Changes to a nanobody against a phage protein from Ounavirinae

The target is a phage protein from Ounavirinae, possibly a single domain of it: MKDLIEKHERPIYLLYKPRKTLYYVSSTGIMIKQNDDLWVTGASYISTADGKVYARPYEMFNKENWEVLDRKQALEMIKKGEITL

Starting nanobody, numbered sequentially along the chain: QVQLVESGGGPVEAGGSLRLSCAASGRVGNTTLLAWFRQAPGKEREFLSVLVQIFQEISIADSVKGRFTMSRDPAKITVYLQMNGLKPEDTAVYYCAALNIANVDNADKPSAVDDWGQGTQVTVSS

Backbone model:
Amino acid sequence: MKDLIEKHERPIYLLYKPRKTLYYVSSTGIMIKQNDDLWVTGASYISTADGKVYARPYEMFNKENWEVLDRKQALEMIKKGEITL
Amino acid sequence: QVQLVESGGGPVEAGGSLRLSCAASGRVGNTTLLAWFRQAPGKEREFLSVLVQIFQEISIADSVKGRFTMSRDPAKITVYLQMNGLKPEDTAVYYCAALNIANVDNADKPSAVDDWGQGTQVTVSS
């Protein structure tokens, strides 16, 4: 998932498939403190439903539950009623 | 399905500024687009700007870019049109409009609008 997110042209969207929730990726390559002495890279993202801001390590984005979308793909899913609003 | 109420119009001298407001209510959601249009006497309705909420995108017509800006109140279903450097040719009735994201590619066309406000008059004196 790291390469899919980091190398994707902006705007970058994330689909969480279990809930069909859509997120806008606000920042990539952010430093996230895991434990007192450990830092990992990840992304920050914003819910399109309620505007809440999230962040997680790249390793916590699995391909079973998460998909990277461009704007056109996100729009098509919205038009088809496939996104939880 | 969406009710729209414009306010803030009135007379203004050339070079002046006005801020228009549009309060939206009814079936307004993240897939609702909110837009500004205007209609000068004897002319067709002209697109000015649109907010695509779900993508957090604002587009502004080239004819007013640099003078007009669109914004929203993050706490309410209210959008604004800030108009600076007003000219007599900006004299028009200004309309708030609502449309569905399915028509986003045609948001600059009056025919794509689902709901109109009643409009607010802006009159720019020379």
């Amino acid at each position: 998932m790291k390469d899919l997110i980091e190398k994707h042209e902006r705007p970058i969207y994330l689909l969480y498939k279990p809930r069909k929730t859509l997120y806008y990726v606000s920042s990539t390559g952010i430093m996230i403190k895991q434990n007192d002495d450990l830092w990992v890279t990840g992304a920050s993202y914003i819910s399109t439903a309620d505007g809440k801001v999230y962040a997680r390590p790249y390793e916590m984005f699995n391909k079973e539950n998460w998909e990277v979308l461009d704007r056109k793909q996100a729009l098509e899913m919205i038009k088809k009623g496939e996104i939880t609003l | 399905q969406v009710q729209l109420v414009e306010s803030g119009g009135g007379p203004v001298e050339a070079g002046g500024s006005l801020r228009l407001s549009c309060a939206a209510s009814g079936r307004v959601g993240n897939t609702t687009l909110l837009a500004w249009f205007r209609q000068a006497p004897g002319k067709e309705r002209e697109f000015l700007s649109v907010l695509v909420q779900i993508f957090q995108e604002i587009s502004i017509a080239d004819s007013v870019k640099g003078r007009f800006t669109m914004s929203r109140d993050p706490a309410k279903i209210t959008v604004y049109l800030q108009m600076n450097g007003l000219k007599p040719e900006d004299t028009a009735v200004y309309y708030c409009a609502a449309l569905n994201i399915a028509n986003v590619d045609n948001a600059d066309k009056p025919s794509a609008v689902d709901d109109w406000g009643q409009g607010t008059q802006v009159t720019v004196s020379s």

All structures and binding outcomes here are computed predictions, not measurements.

Design 1. How does T31D+Q56H+A102L, one change in each CDR, affect the starting nanobody? Result: It is predicted to improve binding and becomes the template. His56 settles against the target's Tyr24, where Gln56 only grazed Ile46, and Leu102 rests on the target's Lys79, which alanine scarcely reached. The binder's Phe55 gains a backbone hydrogen bond to the target's Tyr13. Meanwhile, Asp31 loosens contact with the target's Leu85, and the binder's Asn30 loses its hydrogen bond to Ala49. Fuller packing may outweigh these losses, but no single change can take the credit.

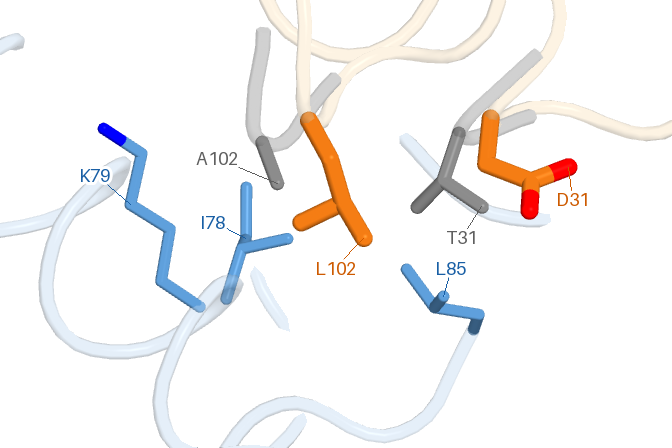
T31D and A102L near the target's Ile78, Lys79 and Leu85, with old side chains gray, new ones orange and target residues blue. Dashes in these pictures mark polar contacts in a single prediction; the description keeps to bonds found in a majority of the models.

Design 2. What does N30I do in CDR1? Result: The modelled interaction gets stronger, and this is the new template. Asn30 touched the target's Leu85 and hydrogen-bonded to the Thr48 backbone; isoleucine gives up that bond and lies against both residues. The binder's Ile54 and Phe55 also reach the target's Leu22. Nonpolar packing seems worth more here than the hydrogen bond.

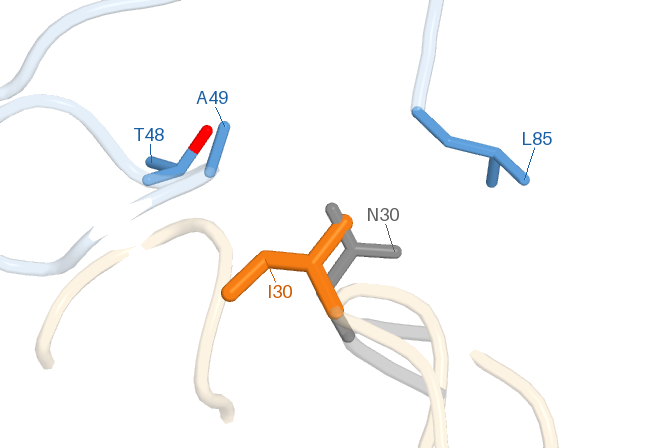
N30I beside the target's Thr48, Ala49 and Leu85.

Design 3. How does L33V+Q53K, in CDR1 and CDR2, compare? Result: It ranks better and takes over as the template. Neither residue at position 33 keeps a steady contact, and Lys53 only brushes the target's Thr48, where glutamine had no lasting partner. The binder's Ile54 loses the target's Leu22. These contacts do not explain the gain.

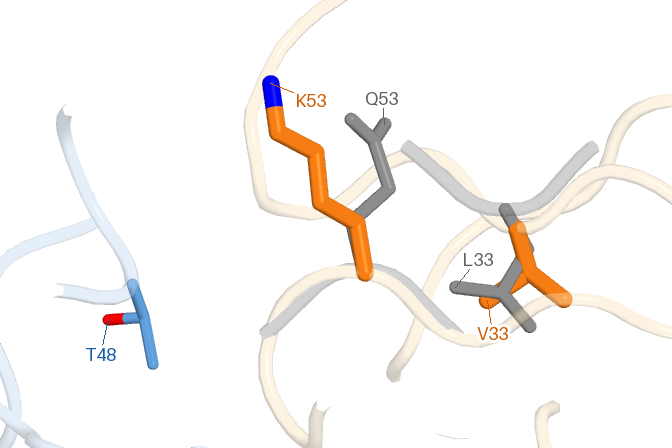
Q53K and L33V, shown with the target's Thr48.

Design 4. What follows from I54F+H56R+E57D, all in CDR2? Result: It is far less likely to bind, by the model, and is dropped. In the template, Ile54 meets the target's Ile78, His56 meets Tyr24 and Ile46, and Glu57 forms a salt bridge with Arg71. The variant cannot be placed reliably, so crowding by the larger residues and aspartate's shorter reach are only possible causes.

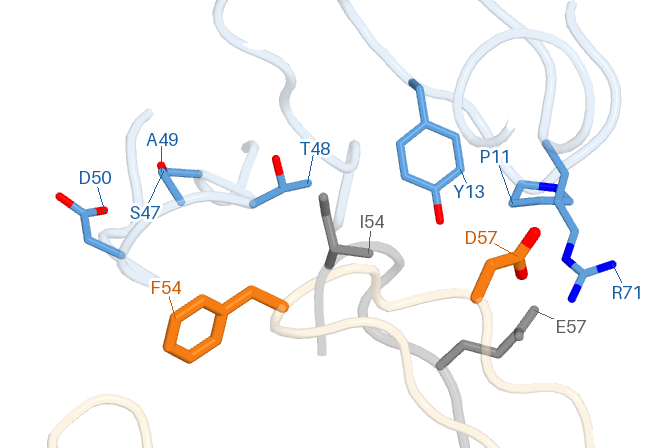
I54F and E57D with target residues including Tyr13, Thr48 and Arg71.

Design 5. What about I54L+H56M+E57Y at the same positions? Result: Predicted binding is much weaker, so the template stays. Leu54 keeps the target's Ile78 and adds Leu85, while Met56 keeps histidine's partners. Tyr57 still touches the target's Arg71 but cannot form a salt bridge, a plausible part of the cost. The binder's Asp31 and Ile101 also lose the target's Leu85 and Ile78, respectively.

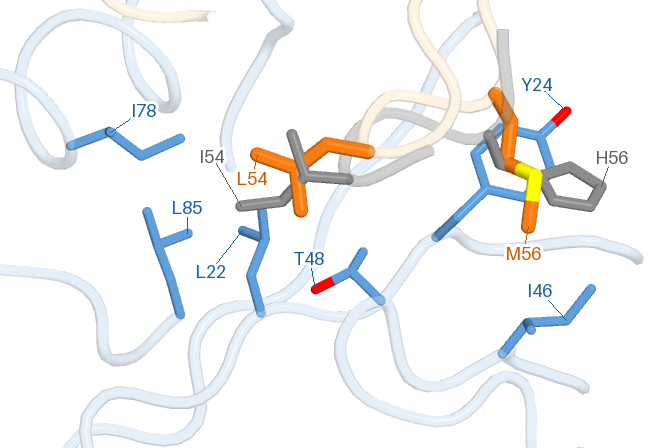
I54L and H56M among the target's Tyr24, Ile46, Ile78 and Leu85.

Design 6. What does I54V do alone? Result: It ranks about the same and is not adopted. The smaller valine trades the target's Ile78 for Leu85, staying in nonpolar company. Asp31 and Ile101 of the binder lose the same contacts as in design 5, so those losses alone probably do not explain that decline.

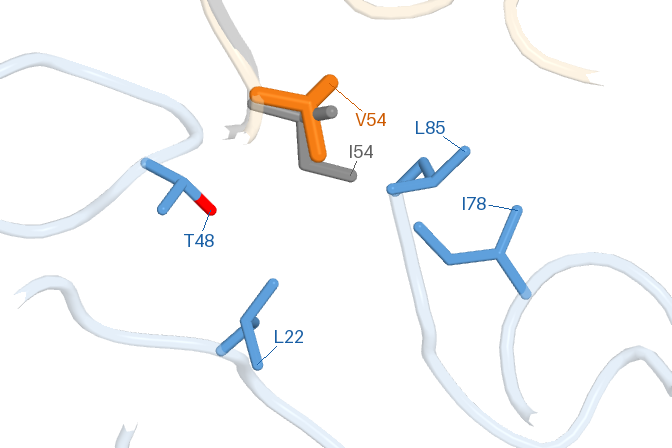
I54V near the target's Leu22, Thr48, Ile78 and Leu85.

Design 7. How does I30S+L102Y+D105Q, in CDR1 and CDR3, fare? Result: It is predicted to impair binding severely and is set aside. The template's Ile30 lies against the target's Ala49 and Leu85, Leu102 against Lys79, and Asp105 skims Arg71, Leu75 and Lys79. No trustworthy arrangement emerges for the variant. Serine offers less nonpolar surface, tyrosine adds bulk and glutamine removes a charge near basic residues; any could matter.

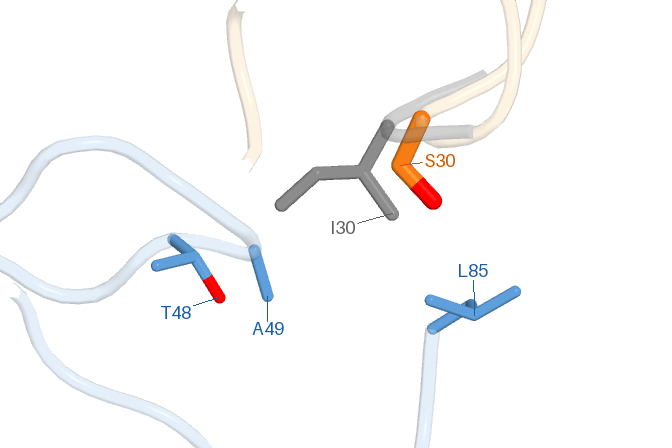
I30S beside the target's Thr48, Ala49 and Leu85.

Design 8. What is the effect of F55D+I101F+D105E, in CDR2 and CDR3? Result: The modelled interaction gets weaker, and the template is kept. Phe55 nestled among the target's Tyr13, Leu22, Arg71, Ala74, Leu75 and Ile78. Asp55 instead touches Pro11, hydrogen-bonds to Tyr13 and forms a salt bridge with Arg71. Phe101 extends from the target's Ile78 to Arg71 and Leu75, and Glu105 leans on Leu75, while CDR1 slips off Leu85. The new contacts apparently cannot make up for the lost packing.

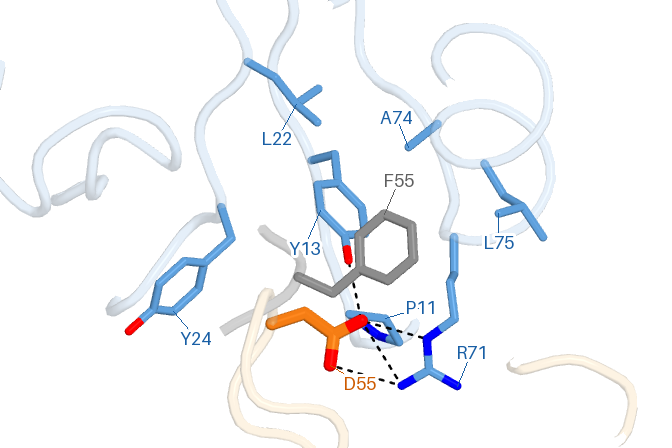
F55D with target residues including Pro11, Tyr13, Arg71 and Leu75.

Design 9. How does F55Y, in CDR2, compare? Result: It ranks far worse and is not kept. Phenylalanine's broad contact with the target's Tyr13, Leu22 and helix gives way to an uncertain placement. Tyrosine adds only a hydroxyl, which suggests that this largely nonpolar pocket lacks either room or a bonding partner for it.

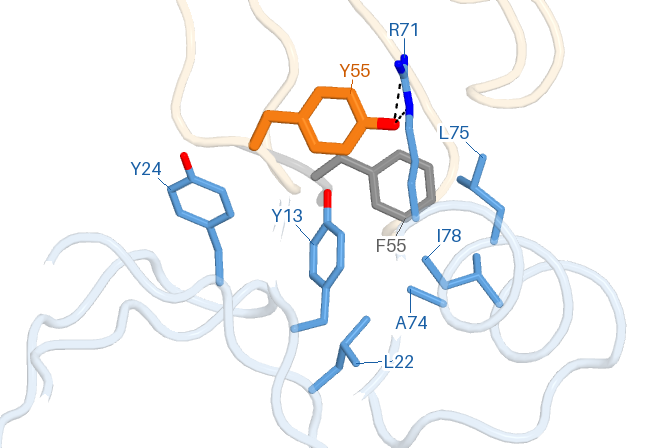
F55Y among the target's Tyr13, Leu22, Arg71, Ala74, Leu75 and Ile78.

Design 10. What does E57Q do in CDR2? Result: The nanobody is predicted to bind more weakly, so Glu57 remains. A hydrogen bond replaces the packing and salt bridge with the target's Arg71, and the binder's Asp31 loses the target's Leu85. Since glutamine is about the size of glutamate, the charge is probably what matters.

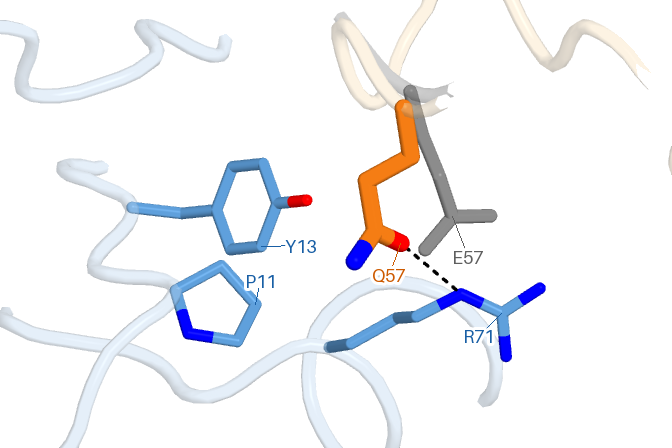
E57Q near the target's Pro11, Tyr13 and Arg71.

Design 11. What happens with D31K+F55E+E57H, in CDR1 and CDR2? Result: The model finds binding much less likely, and the template stands. The changes reverse a charge beside the target's Leu85, replace the pocket-filling ring with an acid and remove the acidic partner of the target's Arg71. The new geometry is unresolved, but the latter two changes echo designs 9 and 10, where those positions proved sensitive.

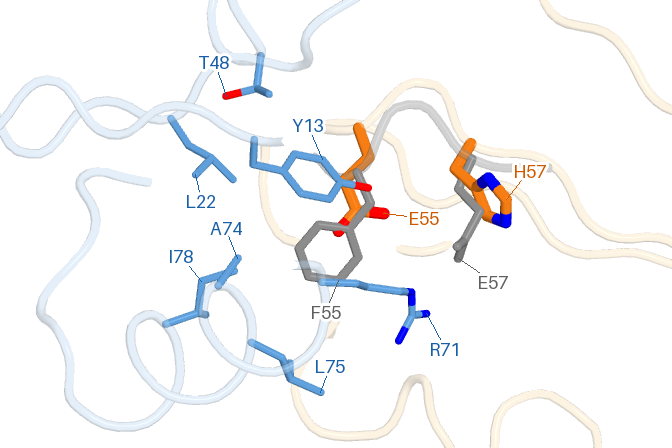
F55E and E57H, laid onto the template's pose, near the target's Tyr13, Arg71 and Ile78.

Design 12. How does L34F+I54V, in CDR1 and CDR2, fare? Result: Predicted binding is essentially unchanged, and the template stays. Position 34 has no steady target contact before or after. Val54 again moves from the target's Ile78 to Leu85, which the binder's Asp31 releases, as in design 6.

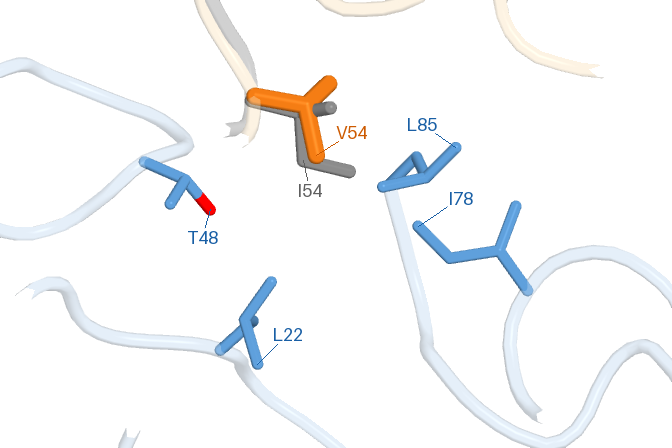
I54V with the target's Leu22, Thr48, Ile78 and Leu85.

Design 13. What comes of I54L+E57D+I101R, in CDR2 and CDR3? Result: The modelled interaction gets far weaker, and the changes are discarded. Both isoleucines touched the target's Ile78, and Glu57 paired with Arg71; the variant has no dependable placement. Arginine may suit that nonpolar spot poorly, and aspartate may fall short of its partner, but neither is tested alone.

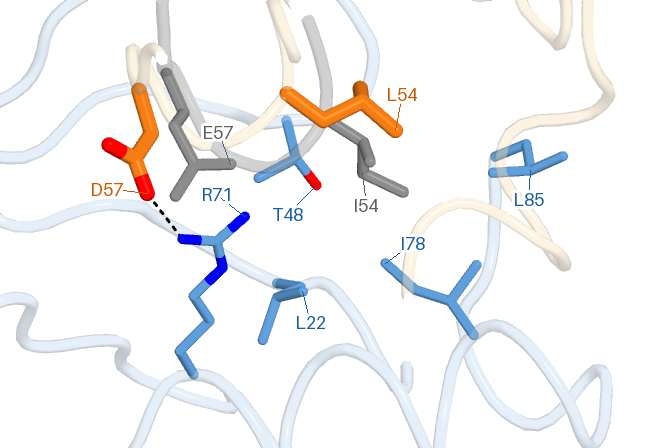
I54L and E57D near the target's Arg71, Ile78 and Leu85.

Design 14. What does L34F do by itself? Result: It ranks level with the template and is not carried forward. Neither leucine nor phenylalanine engages the target steadily, which probably explains the indifference.

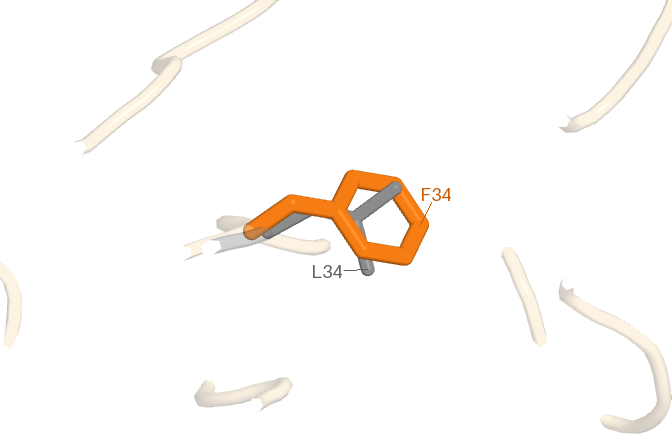
L34F, with no target residue close enough to draw.

Design 15. How does D31N+I101L, in CDR1 and CDR3, compare? Result: It is predicted to impair binding greatly, so the template holds. Asn31 only grazes the target's Leu85, which aspartate rested against, while Leu101 retains Ile78. The binder's Ile54 loses the target's Ile78, and Phe55 loses Leu22. Small differences in charge or branching may unsettle CDR2, though the contacts hardly account for so large a drop.

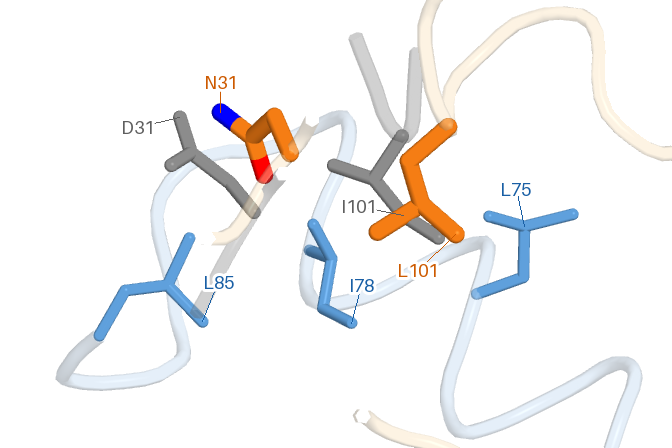
I101L and D31N near the target's Leu75, Ile78 and Leu85.

Design 16. What is the effect of L102G in CDR3? Result: Binding is predicted to be far weaker, and Leu102 stays. Glycine scarcely reaches the target's Lys79, which leucine lay against. The binder's Phe55 and Ile101 also lose the target's Leu22 and Ile78, respectively. Leucine probably both covers lysine's hydrocarbon stem and steadies a loop that glycine makes more flexible.

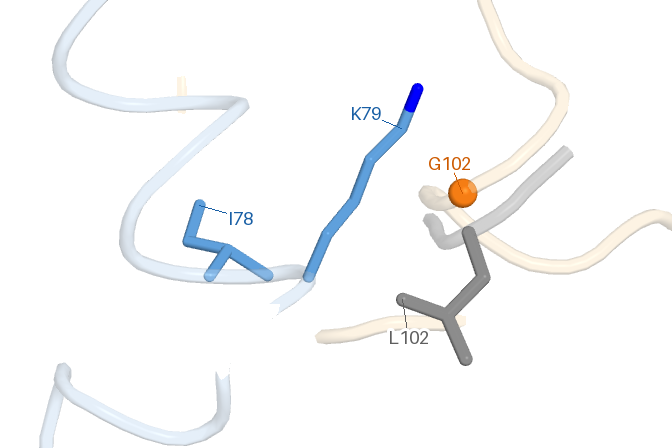
L102G beside the target's Ile78 and Lys79.

Design 17. What follows from I101T+V104A+D105L, all in CDR3? Result: It ranks much worse and is dropped. In the template, Ile101 and Val104 cover the target's Ile78 and Leu75, with Asp105 near Arg71 and Lys79. The model cannot settle on a complex for the variant. Less nonpolar surface against the helix and the lost charge are both plausible causes.

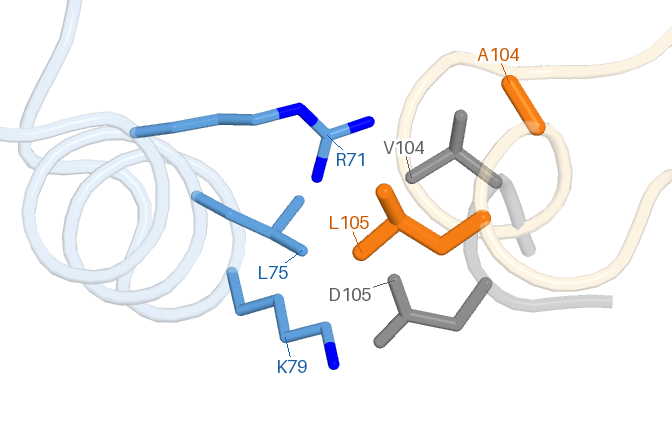
D105L and V104A, laid onto the template's pose, near the target's Arg71, Leu75 and Lys79.

Design 18. How does I54K+L102H, in CDR2 and CDR3, fare? Result: By the model, it is far less likely to bind, and the template is retained. Charged or polar side chains replace the nonpolar ones that met the target's Ile78 and Lys79. That may be a poor chemical match, but the placement is too uncertain to show it.

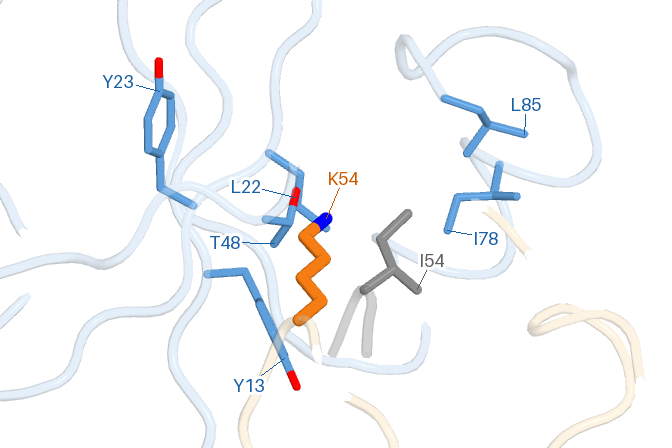
I54K, laid onto the template's pose, near the target's Leu22, Thr48, Ile78 and Leu85.

The best overall is design 3, which carries N30I+T31D+L33V+Q53K+Q56H+A102L. It ranks far better than the start, and its interface is predicted with confidence.

Final sequence: QVQLVESGGGPVEAGGSLRLSCAASGRVGIDTVLAWFRQAPGKEREFLSVLVKIFHEISIADSVKGRFTMSRDPAKITVYLQMNGLKPEDTAVYYCAALNILNVDNADKPSAVDDWGQGTQVTVSS

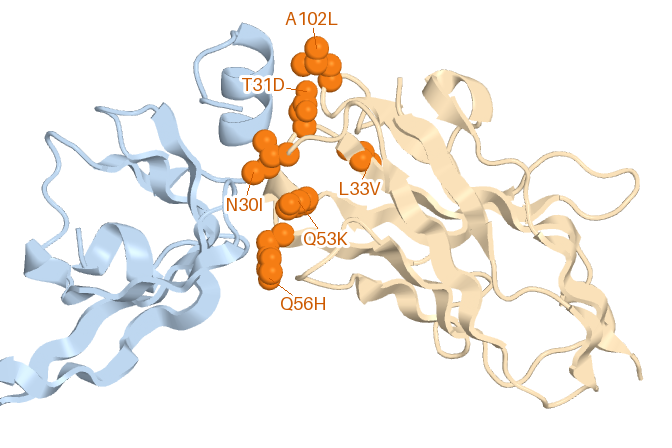
The final complex, with the target pale blue, the binder pale orange and side chains that differ from the start as orange spheres.

The predictions favor a mostly nonpolar binding surface with a well-placed acid. At its center, the binder's Phe55 fills the pocket between the target's Tyr13, Leu22 and the helix bearing Arg71, Ala74, Leu75 and Ile78. The binder's Glu57 supplies a negative charge for Arg71. Aliphatic side chains at binder positions 54, 101, 102 and 104 cover the target's Ile78, Lys79 and Leu75, with valine as acceptable as isoleucine at 54. At the edges, the binder's Ile30 is preferred to asparagine beside the target's Ala49 and Leu85. Binder residues Asp31 and His56 meet the target's Leu85 and its Tyr24 and Ile46, respectively, though neither is tested alone.

The clearest things to avoid, by the model, are a hydroxyl on the ring at binder position 55, loss of the charge at 57 and glycine at 102. Charged or polar replacements for the nonpolar contact residues also rank poorly, although that evidence comes from combined changes.